The target was a winged helix-turn-helix domain-containing protein.

Target sequence: MKPEEVFGINAGKVWKILKNSGPLSARDIANKTGLKLTDVYAALGWLGREGKIEIIPPKKPGKGKTLYILTE

Starting antibody Fv, with heavy and light chains each numbered sequentially: VH: QVQLVQSGAEVKKPGASVKVSCKASGYTLGLNGTNWMRQAPGQGLEWMGWIIRYGRLTTYADKFQGRVTFTLDTSISTAYMELSRLRSDDTAVYYCARRDTRPSPDGGEKVIWGQGTLVTVSS VL: DVVMTQSPLSLPVTLGQPASISCRSSQSLLNELGNYMLHWYLQKPGQSPQLLIYLASNRASGVPDRFSGSGSGTDFTLKISRVEAEDVGVYYCMQTANLPYTFGQGTKLEIK

Predicted structure:
């Protein structure tokens, strides 16, 4: 299976979860999709390249979680 | 082209409130955030927080928590910032800004800022 | 809060000469996706700020290639290879790695 087919499928799964659930951490996305965390980050990278997500950073490193949201 | 047009200058007494509008023209607001900044006369920029259209999610810088409220009226593509219990040190130009998510010819990112709204707080 | 420290605060430059502005953060600006969340803005006299450089080294739309950004971790630099009259204004670095977002103090660039 080509890399773009795998990453595209995973990006679709992550997009759908964010659409249905709103802002989520990468770990929350992994739990809800069943994807490994590394695959979630790859999917977030794919969606970020397409301009489809934004990042809500934590207040301090190690305090709170980075959250991801859809732009549209 | 997309523009952010802010409401006009305001003069307020200490203890009052001000509400600044920021109207987007050129397309409807997306889900990306509207940021609010201020700049006291002769001073640098200060981030106040943002509001995201999705779920009207807000984030306020701690120093403004409890005094500032961000809202959106998506039917007229307008964001609002209301600051209450004004003090003389709230005198500043207030700006809204948004990332432009439309594709650009050179692939670079673009951020659109409103023209600024001077709020003067004096006794 | 992440403290952003710029130097110099005042930068007189002769037309056609290079300029360099430093920005130092009180902690790393690297995010979990491997980006340095450091941006440069220019505020020309009487105008709103405009984005010049995002994610440390990427030029914003429409920004001439005489502007470049570099750096990593906590140390970042904006360079102008050849200053033009239209480059006059105050330059700010901004971090978005942690809330609240914070700006440097500004560097005022003037033609001498």
């Amino acid at each position: 299976m080509k890399p773009e087919e795998v990453f595209g499928i995973n990006a679709g799964k992550v997009w759908k979860i964010l659409k249905n659930s709103g802002p989520l951490s990468a770990r929350d996305i992994a739990n809800k999709t069943g994807l490994k965390l590394t695959d979630v980050y790859a999917a977030l990278g794919w969606l970020g390249r397409e301009g489809k997500i934004e990042i809500i950073p934590p207040k301090k490193p190690g305090k709170g979680k980075t959250l991801y949201i859809l732009t549209e | 082209q997309v523009q952010l047009v802010q409401s006009g200058a305001e003069v307020k007494k200490p203890g009052a409130s001000v509400k600044v509008s920021c109207k987007a023209s050129g397309y409807t607001l997306g889900l990306n955030g509207t940021n609010w900044m201020r700049q006291a006369p002769g001073q640098g920029l200060e981030w106040m927080g943002w509001i995201i259209r999705y779920g009207r999610l807000t984030t306020y810088a701690d120093k403004f928590q409890g005094r500032v409220t961000f809202t959106l009226d998506t039917s007229i593509s307008t964001a609002y910032m209301e600051l209450s219990r004004l003090r003389s040190d709230d005198t500043a130009v207030y700006y809204c800004a948004r990332r432009d998510t439309r594709p650009s010819p050179d692939g670079g990112e673009k951020v659109i800022w409103g023209q600024g709204t001077l709020v003067t707080v004096s006794s | 809060d992440v403290v952003m420290t710029q130097s110099p605060l005042s930068l007189p430059v002769t037309l056609g000469q290079p300029a360099s502005i430093s920005c130092r953060s009180s902690q790393s600006l690297l995010n979990e996706l491997g980006n340095y969340m450091l941006h440069w803005y220019l505020q020309k006299p009487g105008q709103s700020p405009q984005l010049l450089i995002y994610l440390a080294s990427n030029r914003a739309s429409g920004v001439p290639d005489r502007f470049s950004g570099s750096g990593s971790g906590t140390d970042f630099t904006l360079k102008i290879s050849r200053v033009e009259a239209e480059d006059v204004g105050v330059y700010y670095c901004m971090q978005t790695a942690n809330l609240p977002y914070t700006f440097g103090q500004g560097t005022k660039l003037e033609i001498k």

All structures and binding outcomes described here were computed, and none was measured experimentally.

## Round 1

The light-chain L33I variant was predicted to bind less well than the starting design, which remained the parent. Light Leu33, in CDR-L1, had rested against target Tyr41, whereas the isoleucine variant could not be placed reliably. Branching nearer the backbone may have fitted poorly beside the aromatic ring, but the uncertain pose left this unresolved.

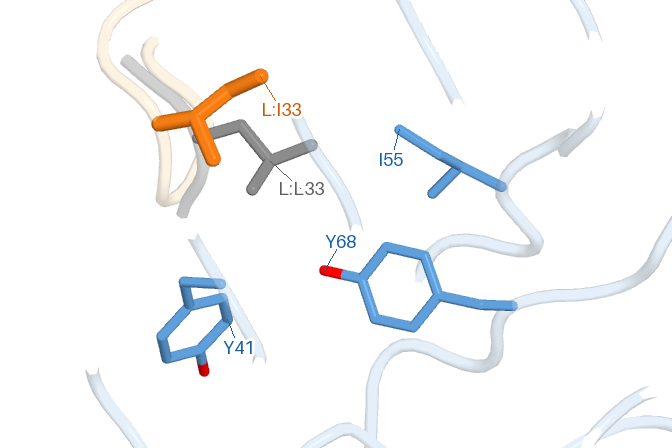
Light L33I overlaid on the parent's pose near target Tyr41 and Tyr68, with the old side chain gray, the new one orange and target residues blue. These views use one predicted model apiece and draw its polar contacts as dashes; the description keeps to bonds found in a majority of the models.

## Round 2

According to the prediction, light N98Y made the antibody better at holding the target, and the variant became the parent. In CDR-L3, Asn98 had hydrogen-bonded to the backbone of target Pro58 and contacted Lys59 and Pro61. Tyrosine gave up that bond but lay along the target loop from Pro58 to Pro61, suggesting that broad ring packing suited this proline-rich stretch. Heavy Arg53 also gained a salt bridge to target Glu72.

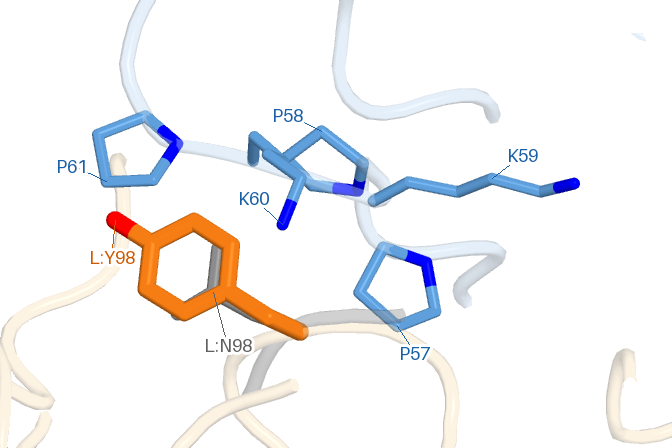
Light N98Y beside target residues Pro57 to Pro61.

## Round 3

When heavy Y54H was modeled, the complex was stabilized, and the substitution was carried forward. Tyr54, in CDR-H2, had contacted target Ile69, Leu70 and Glu72 and hydrogen-bonded to the Lys19 backbone. Histidine packed against all four and instead bonded to the backbones of target Ser21 and Glu72, while its own backbone paired with that of target Thr71. The smaller, polar ring probably allowed a closer fit to the target's main chain.

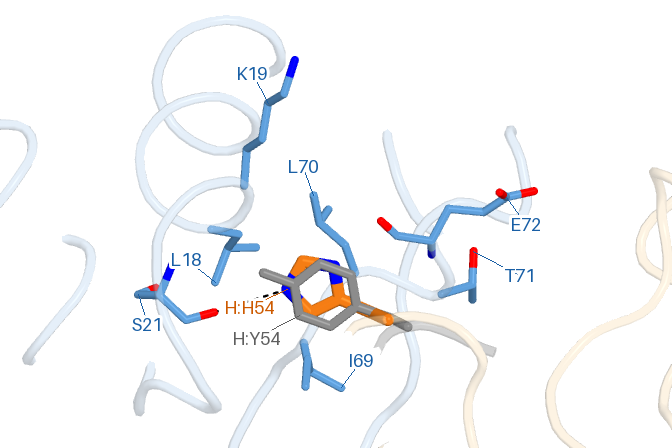
Heavy Y54H with target Lys19, Ser21 and Ile69 to Glu72.

## Round 4

Predicted binding was impaired in the heavy I52Y variant, so the parent was retained. Ile52 of CDR-H2 had contacted target Glu54 and Thr71, and tyrosine exchanged Thr71 for Ile69. Heavy Arg99 gained a salt bridge to target Glu54, but heavy Gly33 lost its backbone hydrogen bond to that residue. The bulkier ring may have unsettled the neighboring loops.

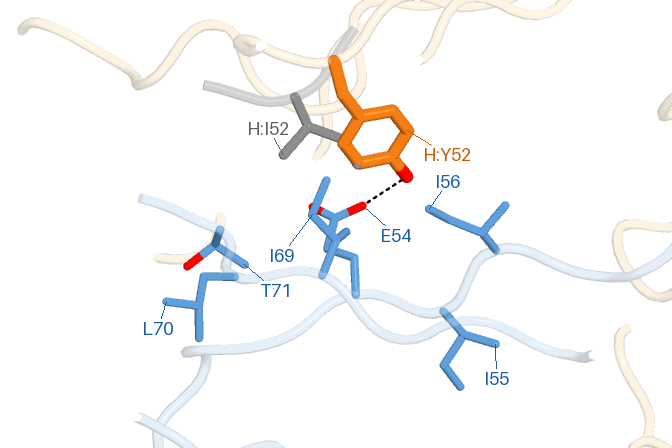
Heavy I52Y near target Glu54, Ile69 and Thr71.

## Round 5

Heavy H54G together with light A97V was predicted to make the antibody far worse at holding the target, and neither was kept. Glycine lost the packing and hydrogen bonds of heavy His54, only grazing target Thr71 and Glu72. In CDR-L3, valine remained as marginal to target Pro57 and Pro58 as alanine had been. Loss of the histidine was the likelier cause, although the substitutions were not tested separately.

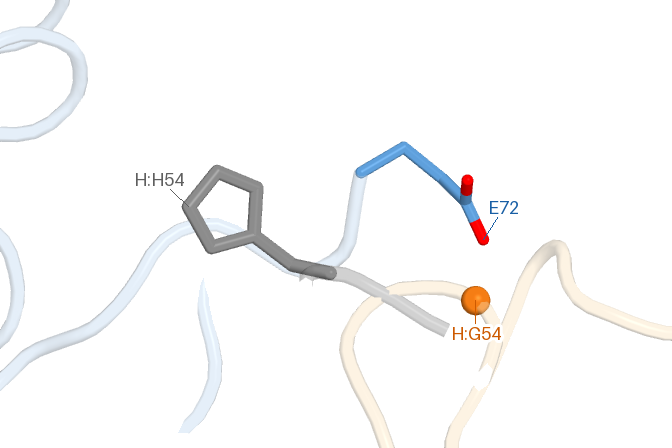
Heavy H54G near target Glu72, with the parent overlaid on the variant's pose.

## Round 6

When light Y98F and Y101K were modeled together, the complex was destabilized, and the parent stood. Phe98 preserved the tyrosine's contacts except that with target Lys59. Light Tyr101, also in CDR-L3, had lain against target Pro57, whereas lysine found no lasting partner. A flexible, charged chain may have been a poor replacement for a ring against proline, though the missing hydroxyl at light 98 could also have contributed.

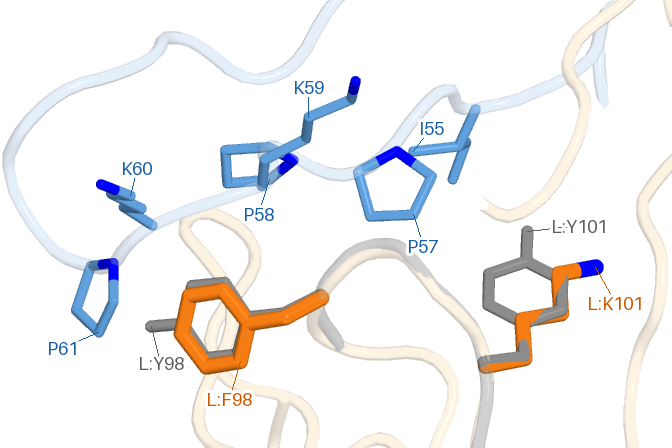
Light Y98F and Y101K along target Pro57 to Pro61.

## Round 7

In computed binding, the heavy I52P variant was severely impaired and was set aside. Proline contacted target Ile69 in place of Glu54 and Thr71, and heavy Trp50 moved off target Ile56. Proline restricts the backbone and lacks an amide hydrogen, so it plausibly distorted CDR-H2.

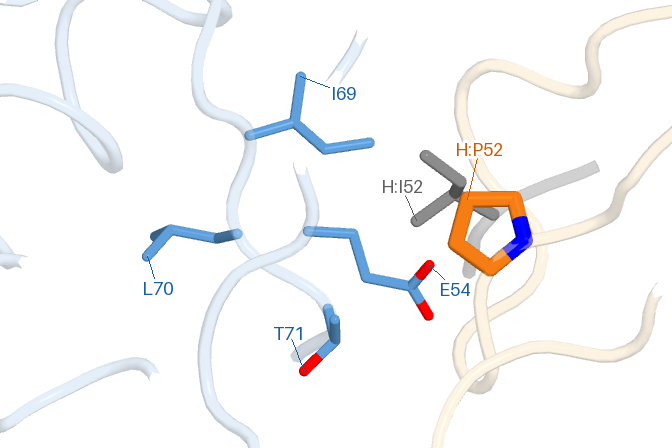
Heavy I52P with target Glu54 and Ile69 to Thr71.

## Round 8

According to the prediction, heavy W50G left the antibody much less able to hold the target, and it was not adopted. The CDR-H2 tryptophan had covered Glu54 and Ile56 on a target strand, while glycine made no consistent contact. New hydrogen bonds from heavy Asn32 and Arg53 to the target backbone apparently could not replace the broad indole surface.

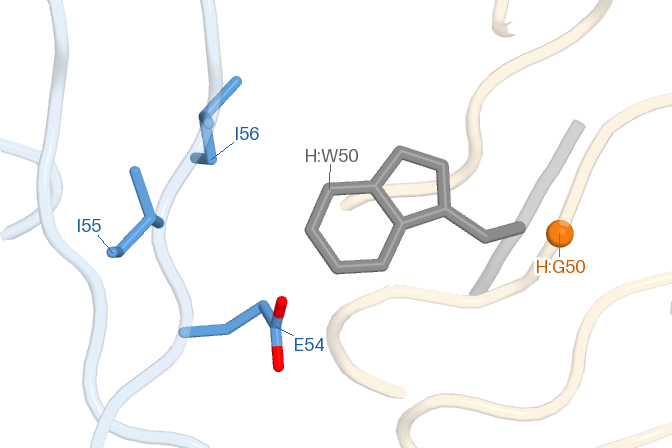
Heavy W50G facing target Glu54, Ile55 and Ile56.

## Round 9

Modeling light A97F greatly destabilized the complex, so the parent was kept. Light Ala97 had only brushed target Pro57 and Pro58, and the phenylalanine variant yielded no dependable pose. There may have been too little room for a ring, but no contacts were available to confirm this.

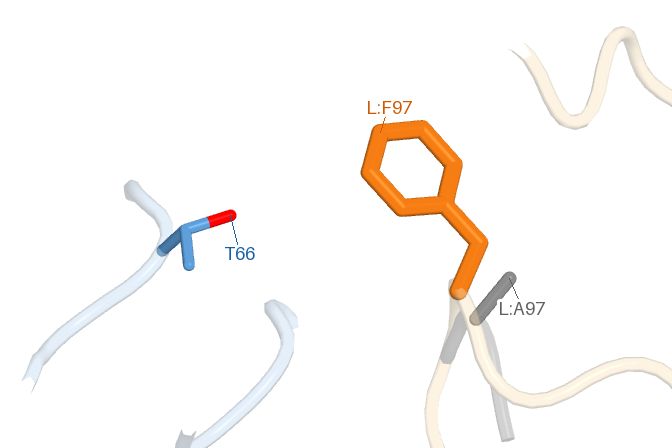
Light A97F shown with target Thr66.

## Round 10

The variant combining heavy I52R and light Y98W was strongly impaired in predicted binding and was dropped. Arginine contacted target Ile69 rather than Glu54 and Thr71, and tryptophan kept the tyrosine's loop contacts except target Lys59. Heavy Arg53 lost its salt bridge, and heavy His54 lost its bonds to target Ser21 and Thr71. These losses suggested a disturbed CDR-H2, without establishing which substitution was responsible.

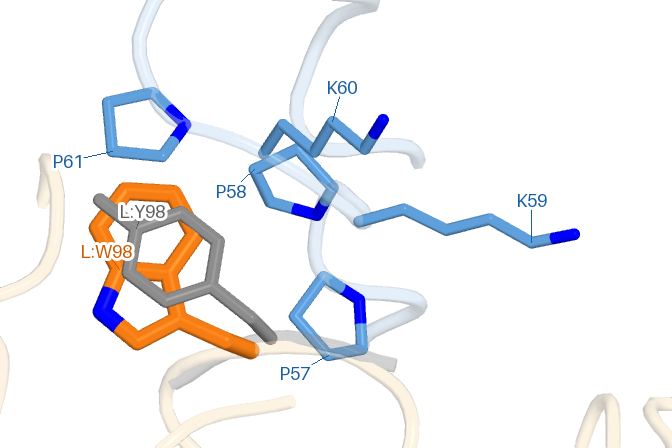
Light Y98W beside target Pro57 to Pro61.

## Round 11

Heavy T101Q was predicted to leave the hold on the target about the same, and the parent was retained. Threonine and glutamine at this CDR-H3 position both rested on target Gly51. The longer polar side chain found no additional partner, consistent with a tolerant site.

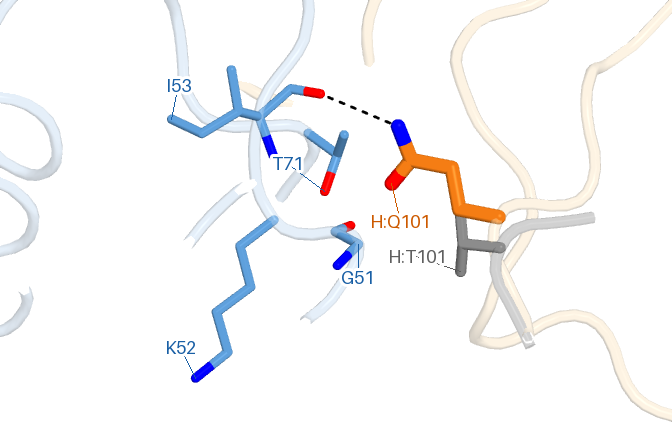
Heavy T101Q near target Gly51, Lys52 and Ile53.

## Round 12

When heavy N32G and R53K were modeled together, the complex was stabilized, and this variant became the parent. Asn32 of CDR-H1 had packed against target Glu54, whereas glycine only skimmed Glu54 and Thr71. In CDR-H2, lysine preserved arginine's packing and salt bridge with target Glu72. Heavy Arg99 gained a salt bridge to target Glu54, perhaps because removing the asparagine side chain opened access, but neither substitution could be credited alone.

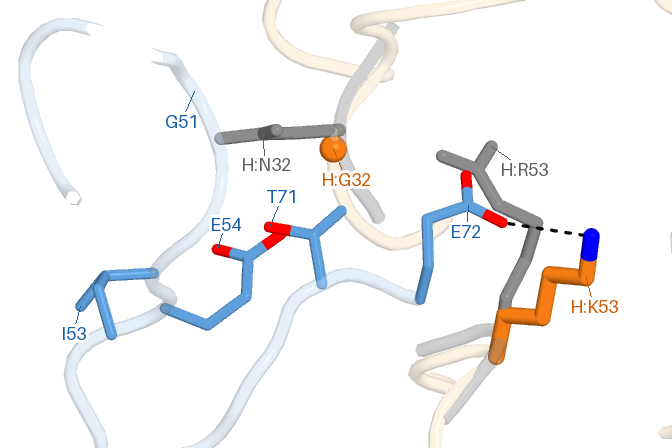
Heavy N32G and R53K with target Glu54, Thr71 and Glu72.

## Round 13

With heavy I52R and T101Y, predicted binding was greatly impaired, and both were discarded. Arg52 kept isoleucine's contacts with target Glu54 and Ile69, lost Thr71, and formed a salt bridge with Glu54. Heavy Tyr101 left target Gly51 for Glu54 and Thr71, hydrogen-bonding to the glutamate. However, target Glu72 lost both its salt bridge to heavy Lys53 and its backbone bond to heavy His54, which may have outweighed the gains.

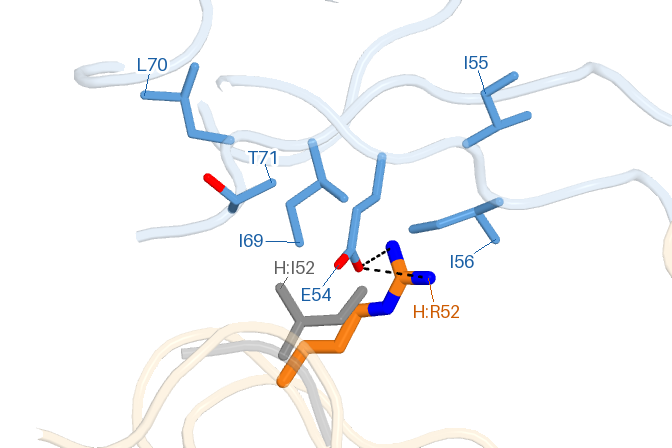
Heavy I52R near target Glu54, Ile69 and Thr71.

## Round 14

According to the prediction, heavy G33N with W50Y weakened the antibody's hold, and the parent stayed in place. The backbone of Gly33, in CDR-H1, had hydrogen-bonded to target Glu54, which asparagine scarcely reached. Heavy Trp50 had packed against target Ile56, while tyrosine made only glancing contact with Ile56 and Pro57. Either change could have loosened the fit along this strand.

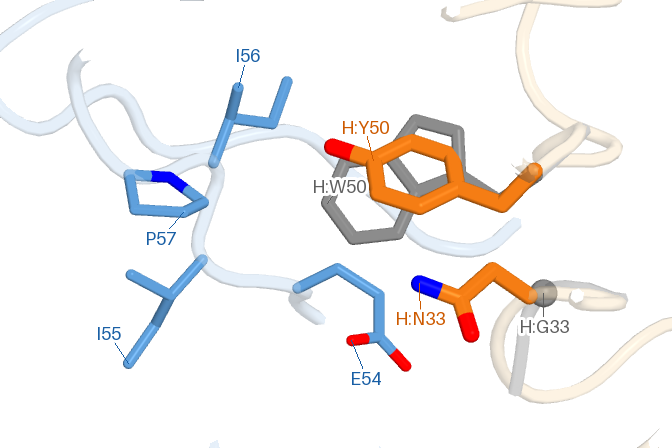
Heavy G33N and W50Y facing target Glu54 to Pro57.

## Round 15

When light Y101L was modeled, the complex was essentially unaffected, and tyrosine was kept. Leucine touched target Pro57 only lightly compared with tyrosine, but heavy Trp50 gained contact with that proline and may have compensated. A ring therefore appeared dispensable at light 101.

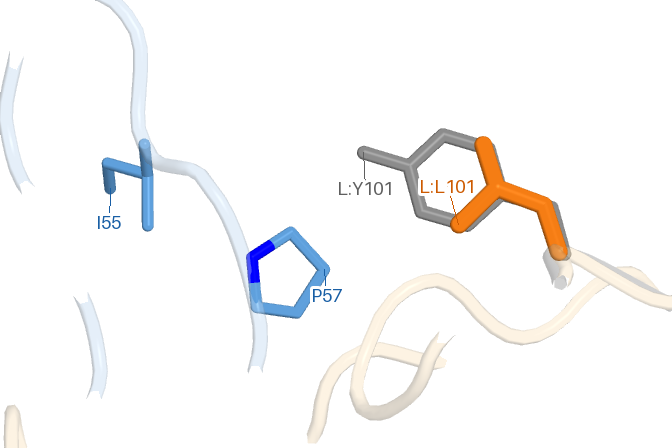
Light Y101L near target Ile55 and Pro57.

## Round 16

The variant carrying heavy H54I and light A97L was severely impaired in predicted binding and was not retained. In the parent, heavy His54 had packed and hydrogen-bonded at the target's C-terminal segment, and light Ala97 had grazed target Pro57 and Pro58. No reliable pose emerged for comparison. Isoleucine's lack of side-chain hydrogen bonding and leucine's added bulk were both possible causes.

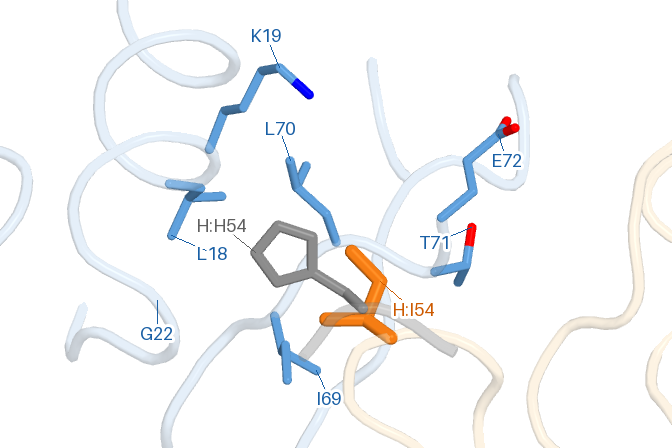
Heavy H54I with target Lys19 and Ile69 to Glu72.

## Final design and target preferences

The best design came from round 12 and carried light N98Y with heavy N32G, R53K and Y54H. It was predicted to bind far better than the starting design, with a confidently modeled interface.

Final sequence: VH: QVQLVQSGAEVKKPGASVKVSCKASGYTLGLGGTNWMRQAPGQGLEWMGWIIKHGRLTTYADKFQGRVTFTLDTSISTAYMELSRLRSDDTAVYYCARRDTRPSPDGGEKVIWGQGTLVTVSS VL: DVVMTQSPLSLPVTLGQPASISCRSSQSLLNELGNYMLHWYLQKPGQSPQLLIYLASNRASGVPDRFSGSGSGTDFTLKISRVEAEDVGVYYCMQTAYLPYTFGQGTKLEIK

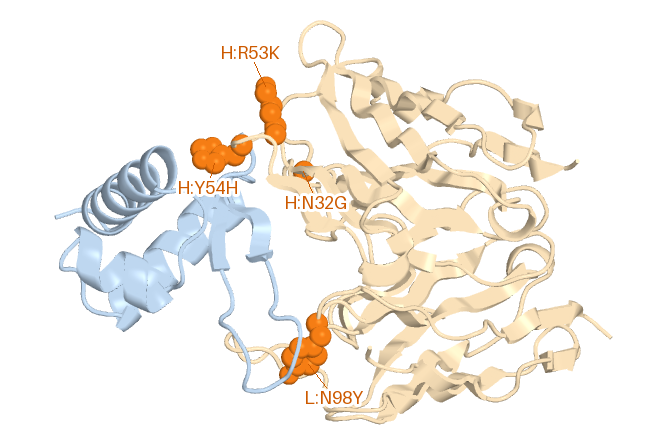
The final complex, with the target pale blue, the antibody pale orange and side chains that differ from the start as orange spheres.

On the heavy chain, the predictions favored close packing against the target's strands, with Trp50 on target Ile56 and Ile52 against target Glu54, Ile69 and Thr71. They also favored a compact, hydrogen-bonding histidine at heavy 54 and positive partners for two target glutamates, heavy Lys53 for Glu72 and heavy Arg99 for Glu54. Glycines at heavy 32 and 33 suited this arrangement, although neither was varied alone.

On the light chain, the predictions favored Tyr98 along the target's proline-rich loop and Leu33 against target Tyr41 and Tyr68. Light Glu32 hydrogen-bonded to those tyrosines, and light Leu99 paired with the backbone of target Pro58, but neither was varied. Heavy 101 tolerated glutamine, and light 101 tolerated leucine.

The predictions disfavored glycine at heavy 50, tyrosine or proline at heavy 52, and isoleucine at light 33. Every variant that enlarged light Ala97, replaced heavy His54 or placed arginine at heavy 52 also fared far worse, though most carried a second substitution.